The binder covers a mostly helical surface of a bacteriocin immunity protein from Companilactobacillus, where lysine and arginine side chains lie among hydrophobic ones. The binder is a nanobody, numbered sequentially along its chain rather than by an antibody scheme. All structures and binding outcomes here are model predictions, not measurements.

Target sequence: MKTNQEKVDEMMNQLSTAFSDPEVKKYSELKDLIFKAATELEKNGNVDLVSSRLSKKMTIYYLSHKKEFPRAAVDLFNQISQRRMKYDSTALAAIMLPVVF

Starting nanobody: EVQLVESGGGLVQAGGSLRLSCAASGFTFPIELMTWYRQAPGKEREWVAAISSNGRTRYADSVKGRFTISRDNSKNTVYLQMNSLKPEDTAVYYCNVLEDVGYFYDNEYWGQGTQVTVSS

Predicted starting complex, target first:
Amino acid sequence: MKTNQEKVDEMMNQLSTAFSDPEVKKYSELKDLIFKAATELEKNGNVDLVSSRLSKKMTIYYLSHKKEFPRAAVDLFNQISQRRMKYDSTALAAIMLPVVF
Amino acid sequence: EVQLVESGGGLVQAGGSLRLSCAASGFTFPIELMTWYRQAPGKEREWVAAISSNGRTRYADSVKGRFTISRDNSKNTVYLQMNSLKPEDTAVYYCNVLEDVGYFYDNEYWGQGTQVTVSS
């Protein structure tokens, strides 16, 4: 099984990949969410909690904005959703179902 | 002190209508999302509809076209207009509010629920 540090490194790589994506760069609020998640993960090392918080914020971002949710954001959401069961309610999954395939 | 006060539930015949209200008060920070859930006996709680602070809405497939969520920002109140009600809509309906407390955090609050019973 992965150590906590291996999980942190994996999530940091996933956040970095999304943050660097050209389509994500067009949307400053989305970039800011990813940056804040990375900052929080460096501070506390709690992969499950940060995944839960980022999932909530990404869902609200998706619901609140006119613009499409770029593929890199969908990929990140799917990656962190595998971790969020520990902290999340079912509402986030239901709202995001039309986007995440 | 945060309070969510739900109202508008009751007994109605199939094909009828009800309007649920959830008045939210006592929040220190902006409300970013208001949501209705429902739970039928013996089933898991399921999402019904959501409305964001800028008025964008989403609906579960099972209620789309029949239910309308709206909000009055001046009163921090969310409404659920339920038309063409079916026995399958029978459930306790819960209001949920997300408060944006800044820097990657939120607080989540639940109402006590209001019973909706749709007879055939």

Each variant is built on and compared with the template, the best design so far, initially the starting nanobody. Substitutions are always in the binder.

The first variant is R56K+L98I+F104I. In CDR2, R56 rests on target L63 and S64. In CDR3, L98 grazes target I60, and F104 lies against target A37, V50, R53 and L54. Predicted affinity falls. No reliable pose emerges, so the responsible substitution is unclear.

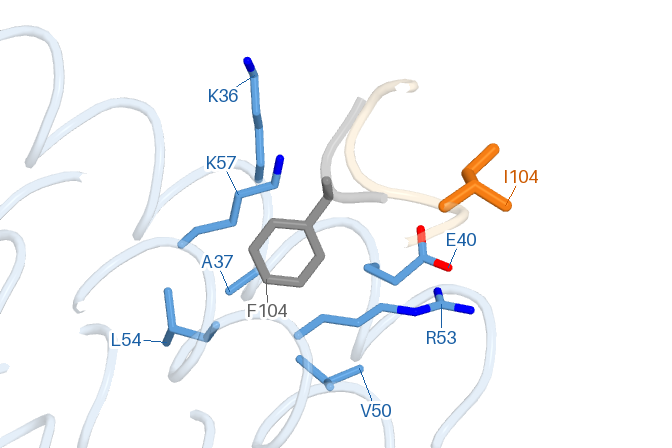
F104I on the template's pose near target A37, V50, R53 and L54, with the old side chain gray, the new one orange and target residues blue. Throughout, dashed lines are the polar contacts of just the one model drawn; the text counts only contacts that most of the models share.

A50G+D100Y+Y103R changes a CDR2 alanine that brushes target I95, a CDR3 aspartate paired with target K57, and a tyrosine resting on target K36. The set is predicted to destabilize the complex, and the binder's placement becomes uncertain. Removing an acid and adding an arginine plausibly suits these lysines poorly.

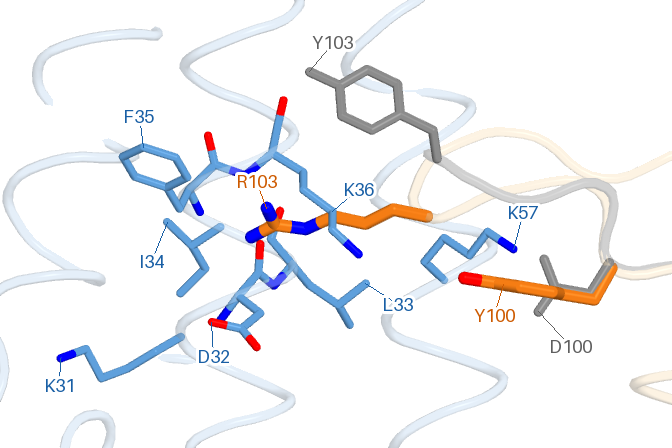
Y103R and D100Y on the template's pose near target K36 and K57.

In R58K+Y105N+E108K, the original R58 contacts target L63 and P98, Y105 hydrogen-bonds to target E40, R53 and, by its backbone, K57, and E108 skims target S89. Predicted affinity drops, with no dependable pose. Loss of the ring and added positive charge are both possible causes.

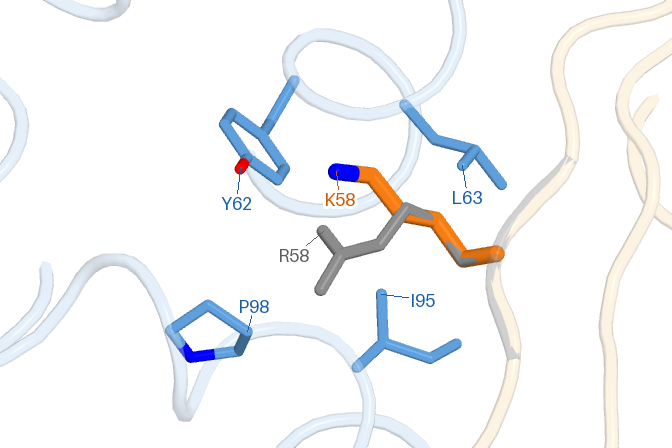
R58K on the template's pose near target L63 and P98.

D106Y alone replaces a CDR3 aspartate that forms a salt bridge with target K56. This is predicted to destabilize the complex. The model cannot place the binder with confidence, suggesting that this template depends on the charge pair.

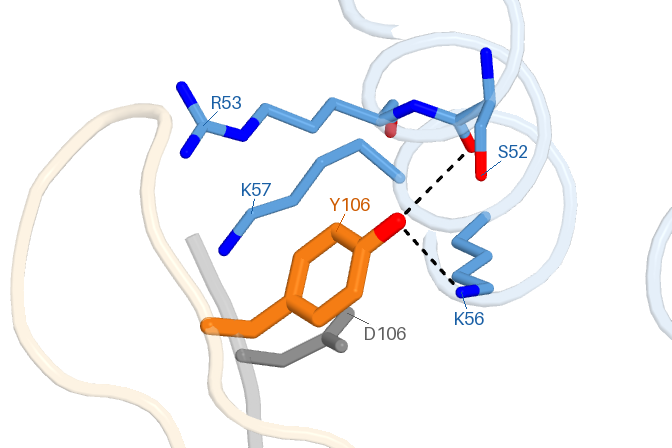
D106Y with target R53, K56 and K57.

F104L changes the ring lying against target A37, V50, R53 and L54. Predicted affinity rises, and the variant becomes the template. Leucine contacts target K36, A37, R53 and K57, while binder S52 gains a hydrogen bond to target S64. A smaller, flexible hydrophobe may fit better among the aliphatic stems of these basic residues.

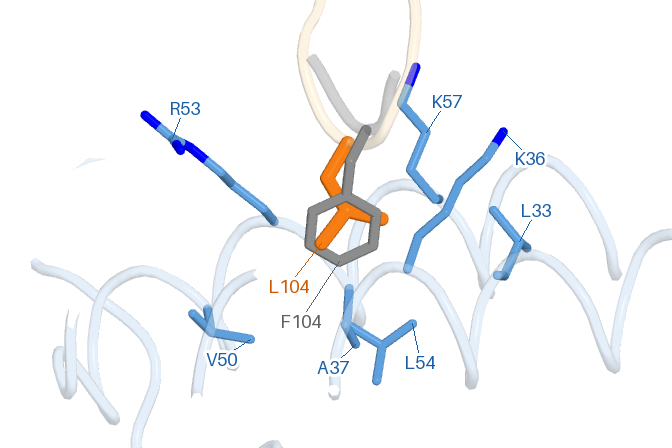
F104L with target K36, A37, V50, R53 and K57.

R56K+Y105F+D106L alters the arginine on target L63 and S64, the tyrosine bonded to target E40 and R53, and the aspartate now paired with target K56 and K57. Predicted affinity falls, and no convincing pose is found. The loss of D106 may again matter, though it is not isolated here.

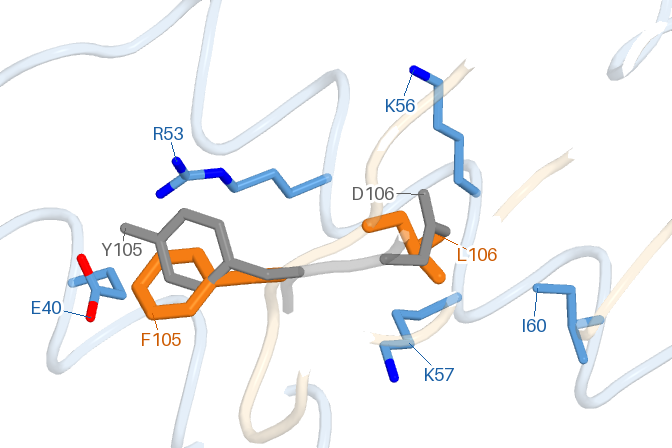
Y105F and D106L with target E40, R53, K56 and K57.

N54I+L104Q+Y105Q replaces a CDR2 asparagine bonded to the backbone of target S64, along with the leucine and tyrosine that flank target R53. The combination is predicted to destabilize the complex. The pose shifts, and I54 lies on target S64, H65 and K66. Q104 makes a backbone hydrogen bond to target R53, which Q105 only grazes. Despite new contacts around target L63 and S64, binder E32 loses its salt bridge to target K57. The glutamines probably lack the nonpolar surface that seats CDR3.

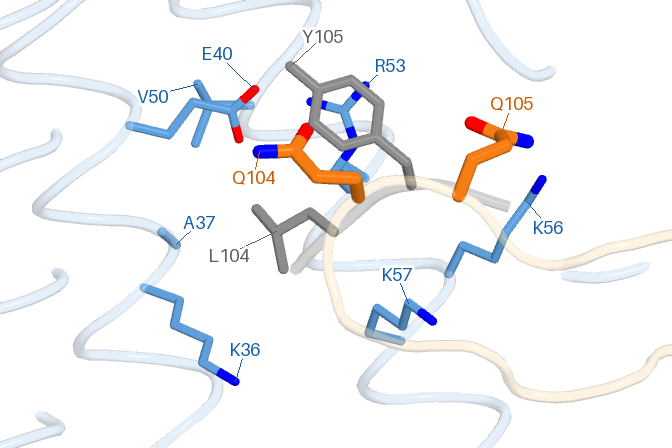
L104Q and Y105Q with target K36, A37, E40 and R53.

R58G+D100Y+Y105F removes an arginine now touching target L63, I95 and P98, the aspartate paired with target K57, and the hydroxyl of the tyrosine beside target E40. Predicted affinity falls sharply, leaving no trustworthy pose. Weakening both CDR2 and CDR3 contacts at once may be too costly.

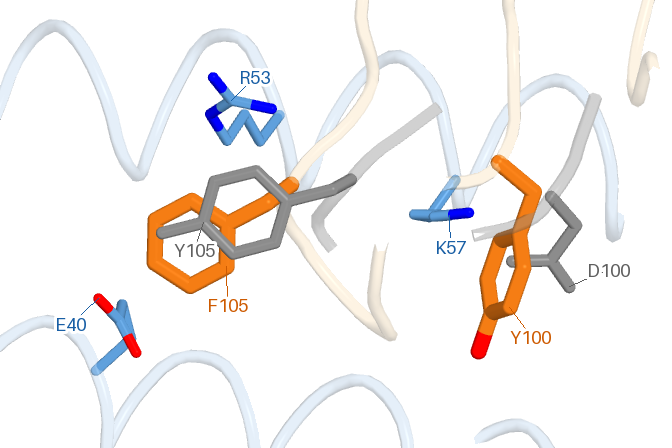
Y105F and D100Y with target E40, R53 and K57.

Y103I swaps the ring resting on target K36 for a branched hydrophobe. Predicted affinity is essentially unchanged, and the template stays. Isoleucine adds contact with target L33, while binder D106 loses its salt bridge to target K57, perhaps an even trade.

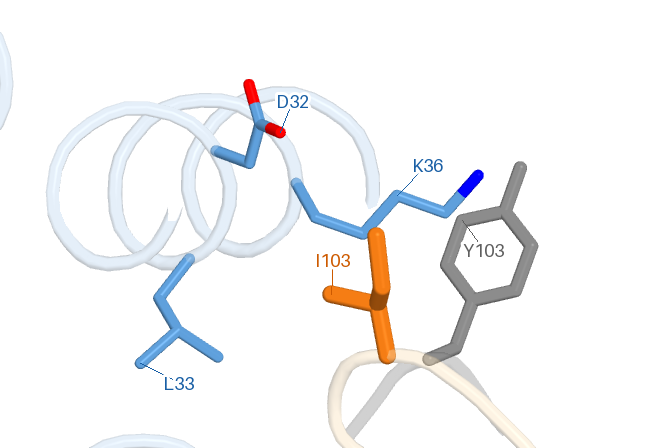
Y103I with target D32, L33 and K36.

R56S+R58E+Y103I combines that substitution with changes to the arginine on target L63 and S64 and the arginine on target L63, I95 and P98. It is predicted to stabilize the complex, and all three carry forward. S56 hydrogen-bonds to the backbone of target L63, E58 pairs with target K67, and I103 touches target D32, L33 and K36. Binder L104 reaches target E40, although the bonds from binder S52 to target S64 and binder D106 to target K57 disappear. Since Y103I alone is neutral, the CDR2 pair likely contributes, perhaps by reducing positive charge near a basic surface.

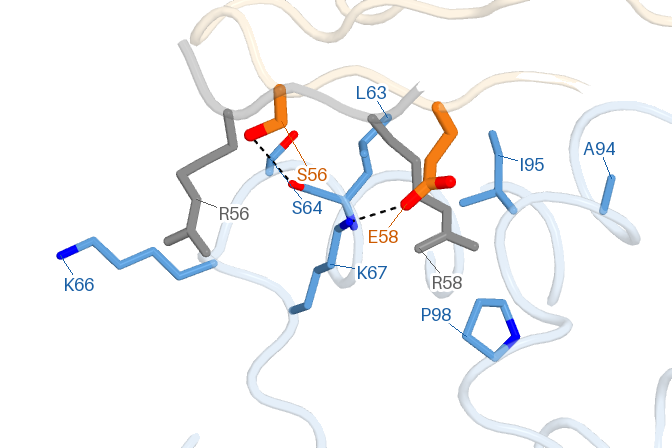
R58E and R56S with target L63, S64, K67 and I95.

G102T adds a side chain to a CDR3 glycine that only brushes target K57. A large drop in predicted affinity follows, with no reliable pose. The contacts do not explain it, but the loop may need a backbone shape that glycine allows and threonine resists.

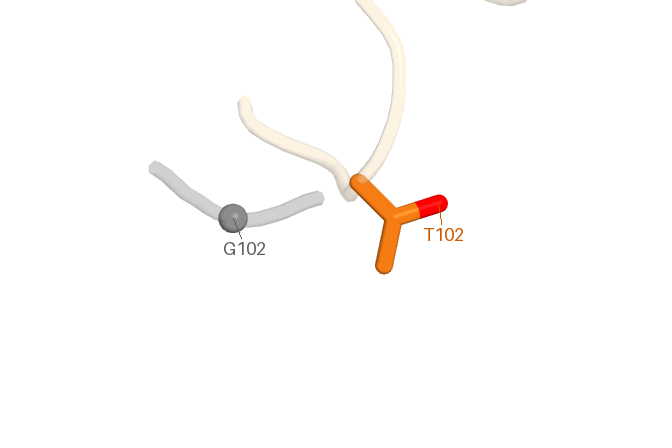
G102T on the template's pose, with no target residue close enough to be drawn.

L104W enlarges the leucine now lying against target K36, A37, E40, R53 and L54. The substitution is predicted to destabilize the complex. Tryptophan reaches target V50 and hydrogen-bonds to target E40, and binder E108 pairs with target K56. However, the pose shifts, separating binder N54 from target S64 and binder E58 from target I95. The bulky ring seems to gain local contacts at the expense of CDR2.

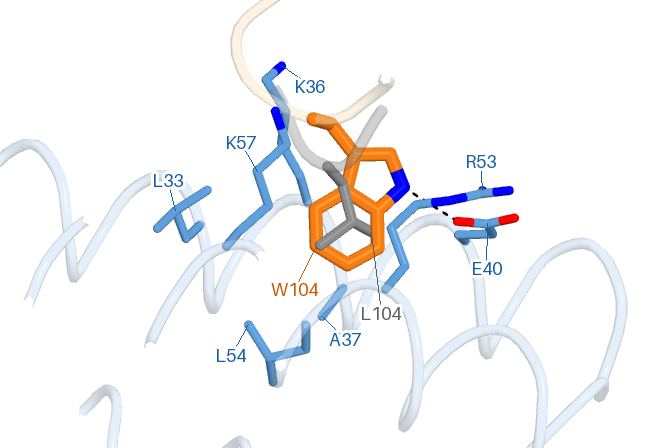
L104W with target K36, A37, E40, R53 and L54.

L104F restores the starting residue in place of the leucine on that same patch. Predicted affinity falls. Phenylalanine keeps leucine's contacts and adds target V50, but binder Y105 no longer rests against target E40. As with tryptophan, the extra bulk may disturb contacts elsewhere.

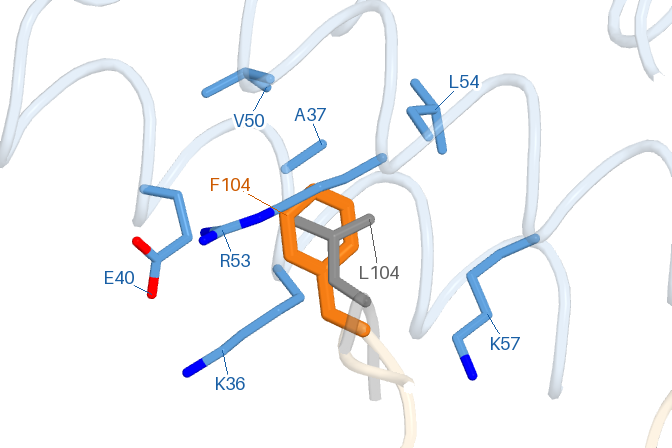
L104F with target K36, E40, V50 and R53.

D106Y returns on the current template, where the aspartate touches target K56 and K57 and forms a salt bridge only with the former. Predicted affinity rises, and this becomes the template. Tyrosine lies along target R53, K56 and K57, while binder E108 takes over the pairing with target K56. The same substitution lowered predicted affinity in the starting design, so the intervening changes may have secured the pose enough for a ring to replace the charge.

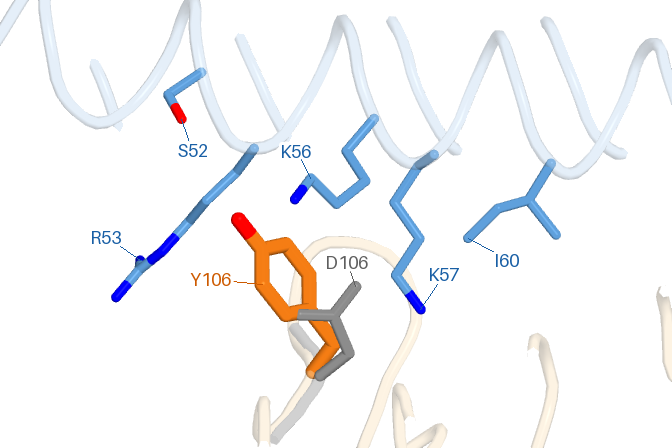
D106Y with target R53, K56 and K57.

S52T+L98I+Y105F changes a CDR2 serine on target L63, a leucine now on target K56, and the tyrosine that hydrogen-bonds to target E40 and leans on target R53. The set is predicted to stabilize the complex and is carried forward. T52 stays on target L63, and F105 contacts target K36, E40 and R53 while keeping its backbone bond to target K57. Target F101 now meets binder I98, L33 and Y37, and framework W47 moves from target I95 to L97. This hydrophobic cluster may explain the gain, though no single substitution can be credited.

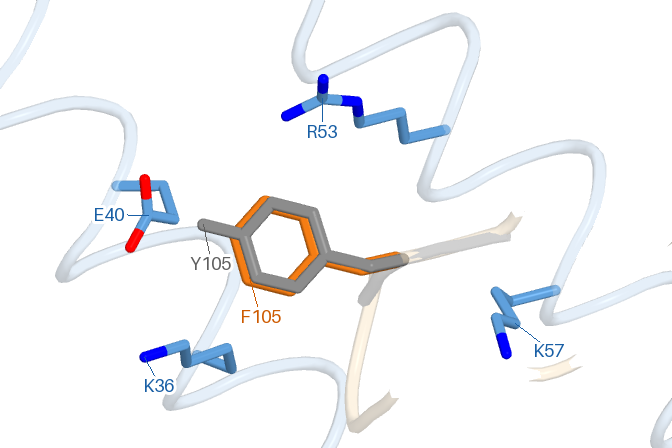
Y105F with target K36, E40, R53 and K57.

I98K puts a charge in place of the isoleucine touching target F101. Predicted affinity falls steeply, and the pose is no longer well defined. Lysine probably suits neither the hydrophobic cluster nor nearby target K56.

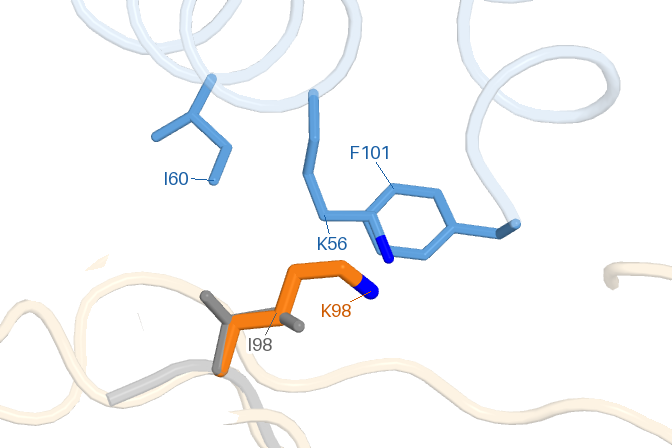
I98K on the template's pose near target K56, I60 and F101.

T52N+N54G+E108D alters the threonine on target L63, the asparagine bonded to the backbone of target S64, and the glutamate paired with target K56. It is predicted to destabilize the complex substantially. N52 bonds to the backbone of target L63, but binder S56 loses that bond, G54 makes no steady contact, and D108 hardly reaches target K56. Binder E32 also parts from target K57, and binder L33 from target I60. Shortening two side chains with polar partners likely loosens the wider interface.

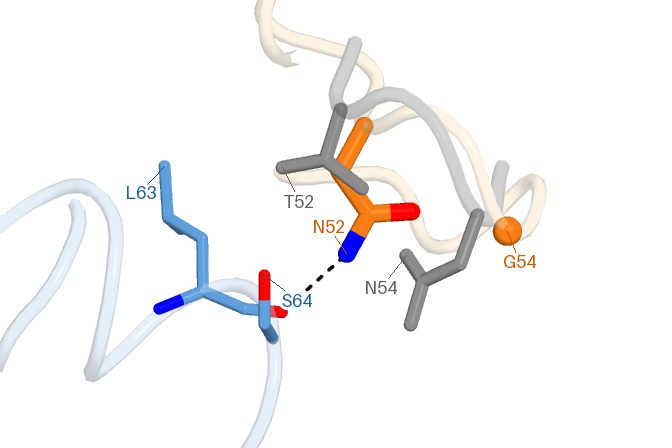
T52N and N54G with target L63 and S64.

The best design overall carries S52T+R56S+R58E+L98I+Y103I+F104L+Y105F+D106Y. Its predicted affinity is far above that of the start, and its interface is modelled with confidence.

Final nanobody: EVQLVESGGGLVQAGGSLRLSCAASGFTFPIELMTWYRQAPGKEREWVAAITSNGSTEYADSVKGRFTISRDNSKNTVYLQMNSLKPEDTAVYYCNVIEDVGILFYNEYWGQGTQVTVSS

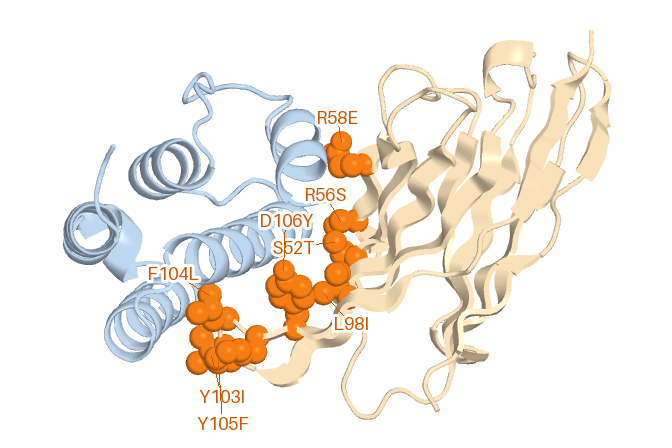
The whole final complex, with the target pale blue, the binder pale orange and side chains that differ from the start as orange spheres.

Against this target, the predictions favor a nonpolar CDR3 stretch laid over the side chains of target K36, R53, K56 and K57. That means leucine at binder position 104, isoleucine or tyrosine at 103, a ring at 105 and, once the surrounding interface supports it, tyrosine at 106. Acids complement the lysines, with binder E32 and D100 pairing with target K57, and binder E108 with target K56.

In CDR2, the favored design uses compact polar residues, with T52 against target L63 and with S56 and N54 bonding to the backbone of target L63 and S64. Binder E58 ends up against target L63 and A93. Hydrophobic binder L33, Y37 and I98 gather around target F101, with binder W47 on target L97 and P98.

The predictions argue against aromatic bulk at binder position 104, a positive charge at 98 and threonine in place of G102. With less certainty, since these changes come only in combinations, they also disfavor polar replacements at 104 and 105, loss of D100, and shorter side chains at 54 and 108.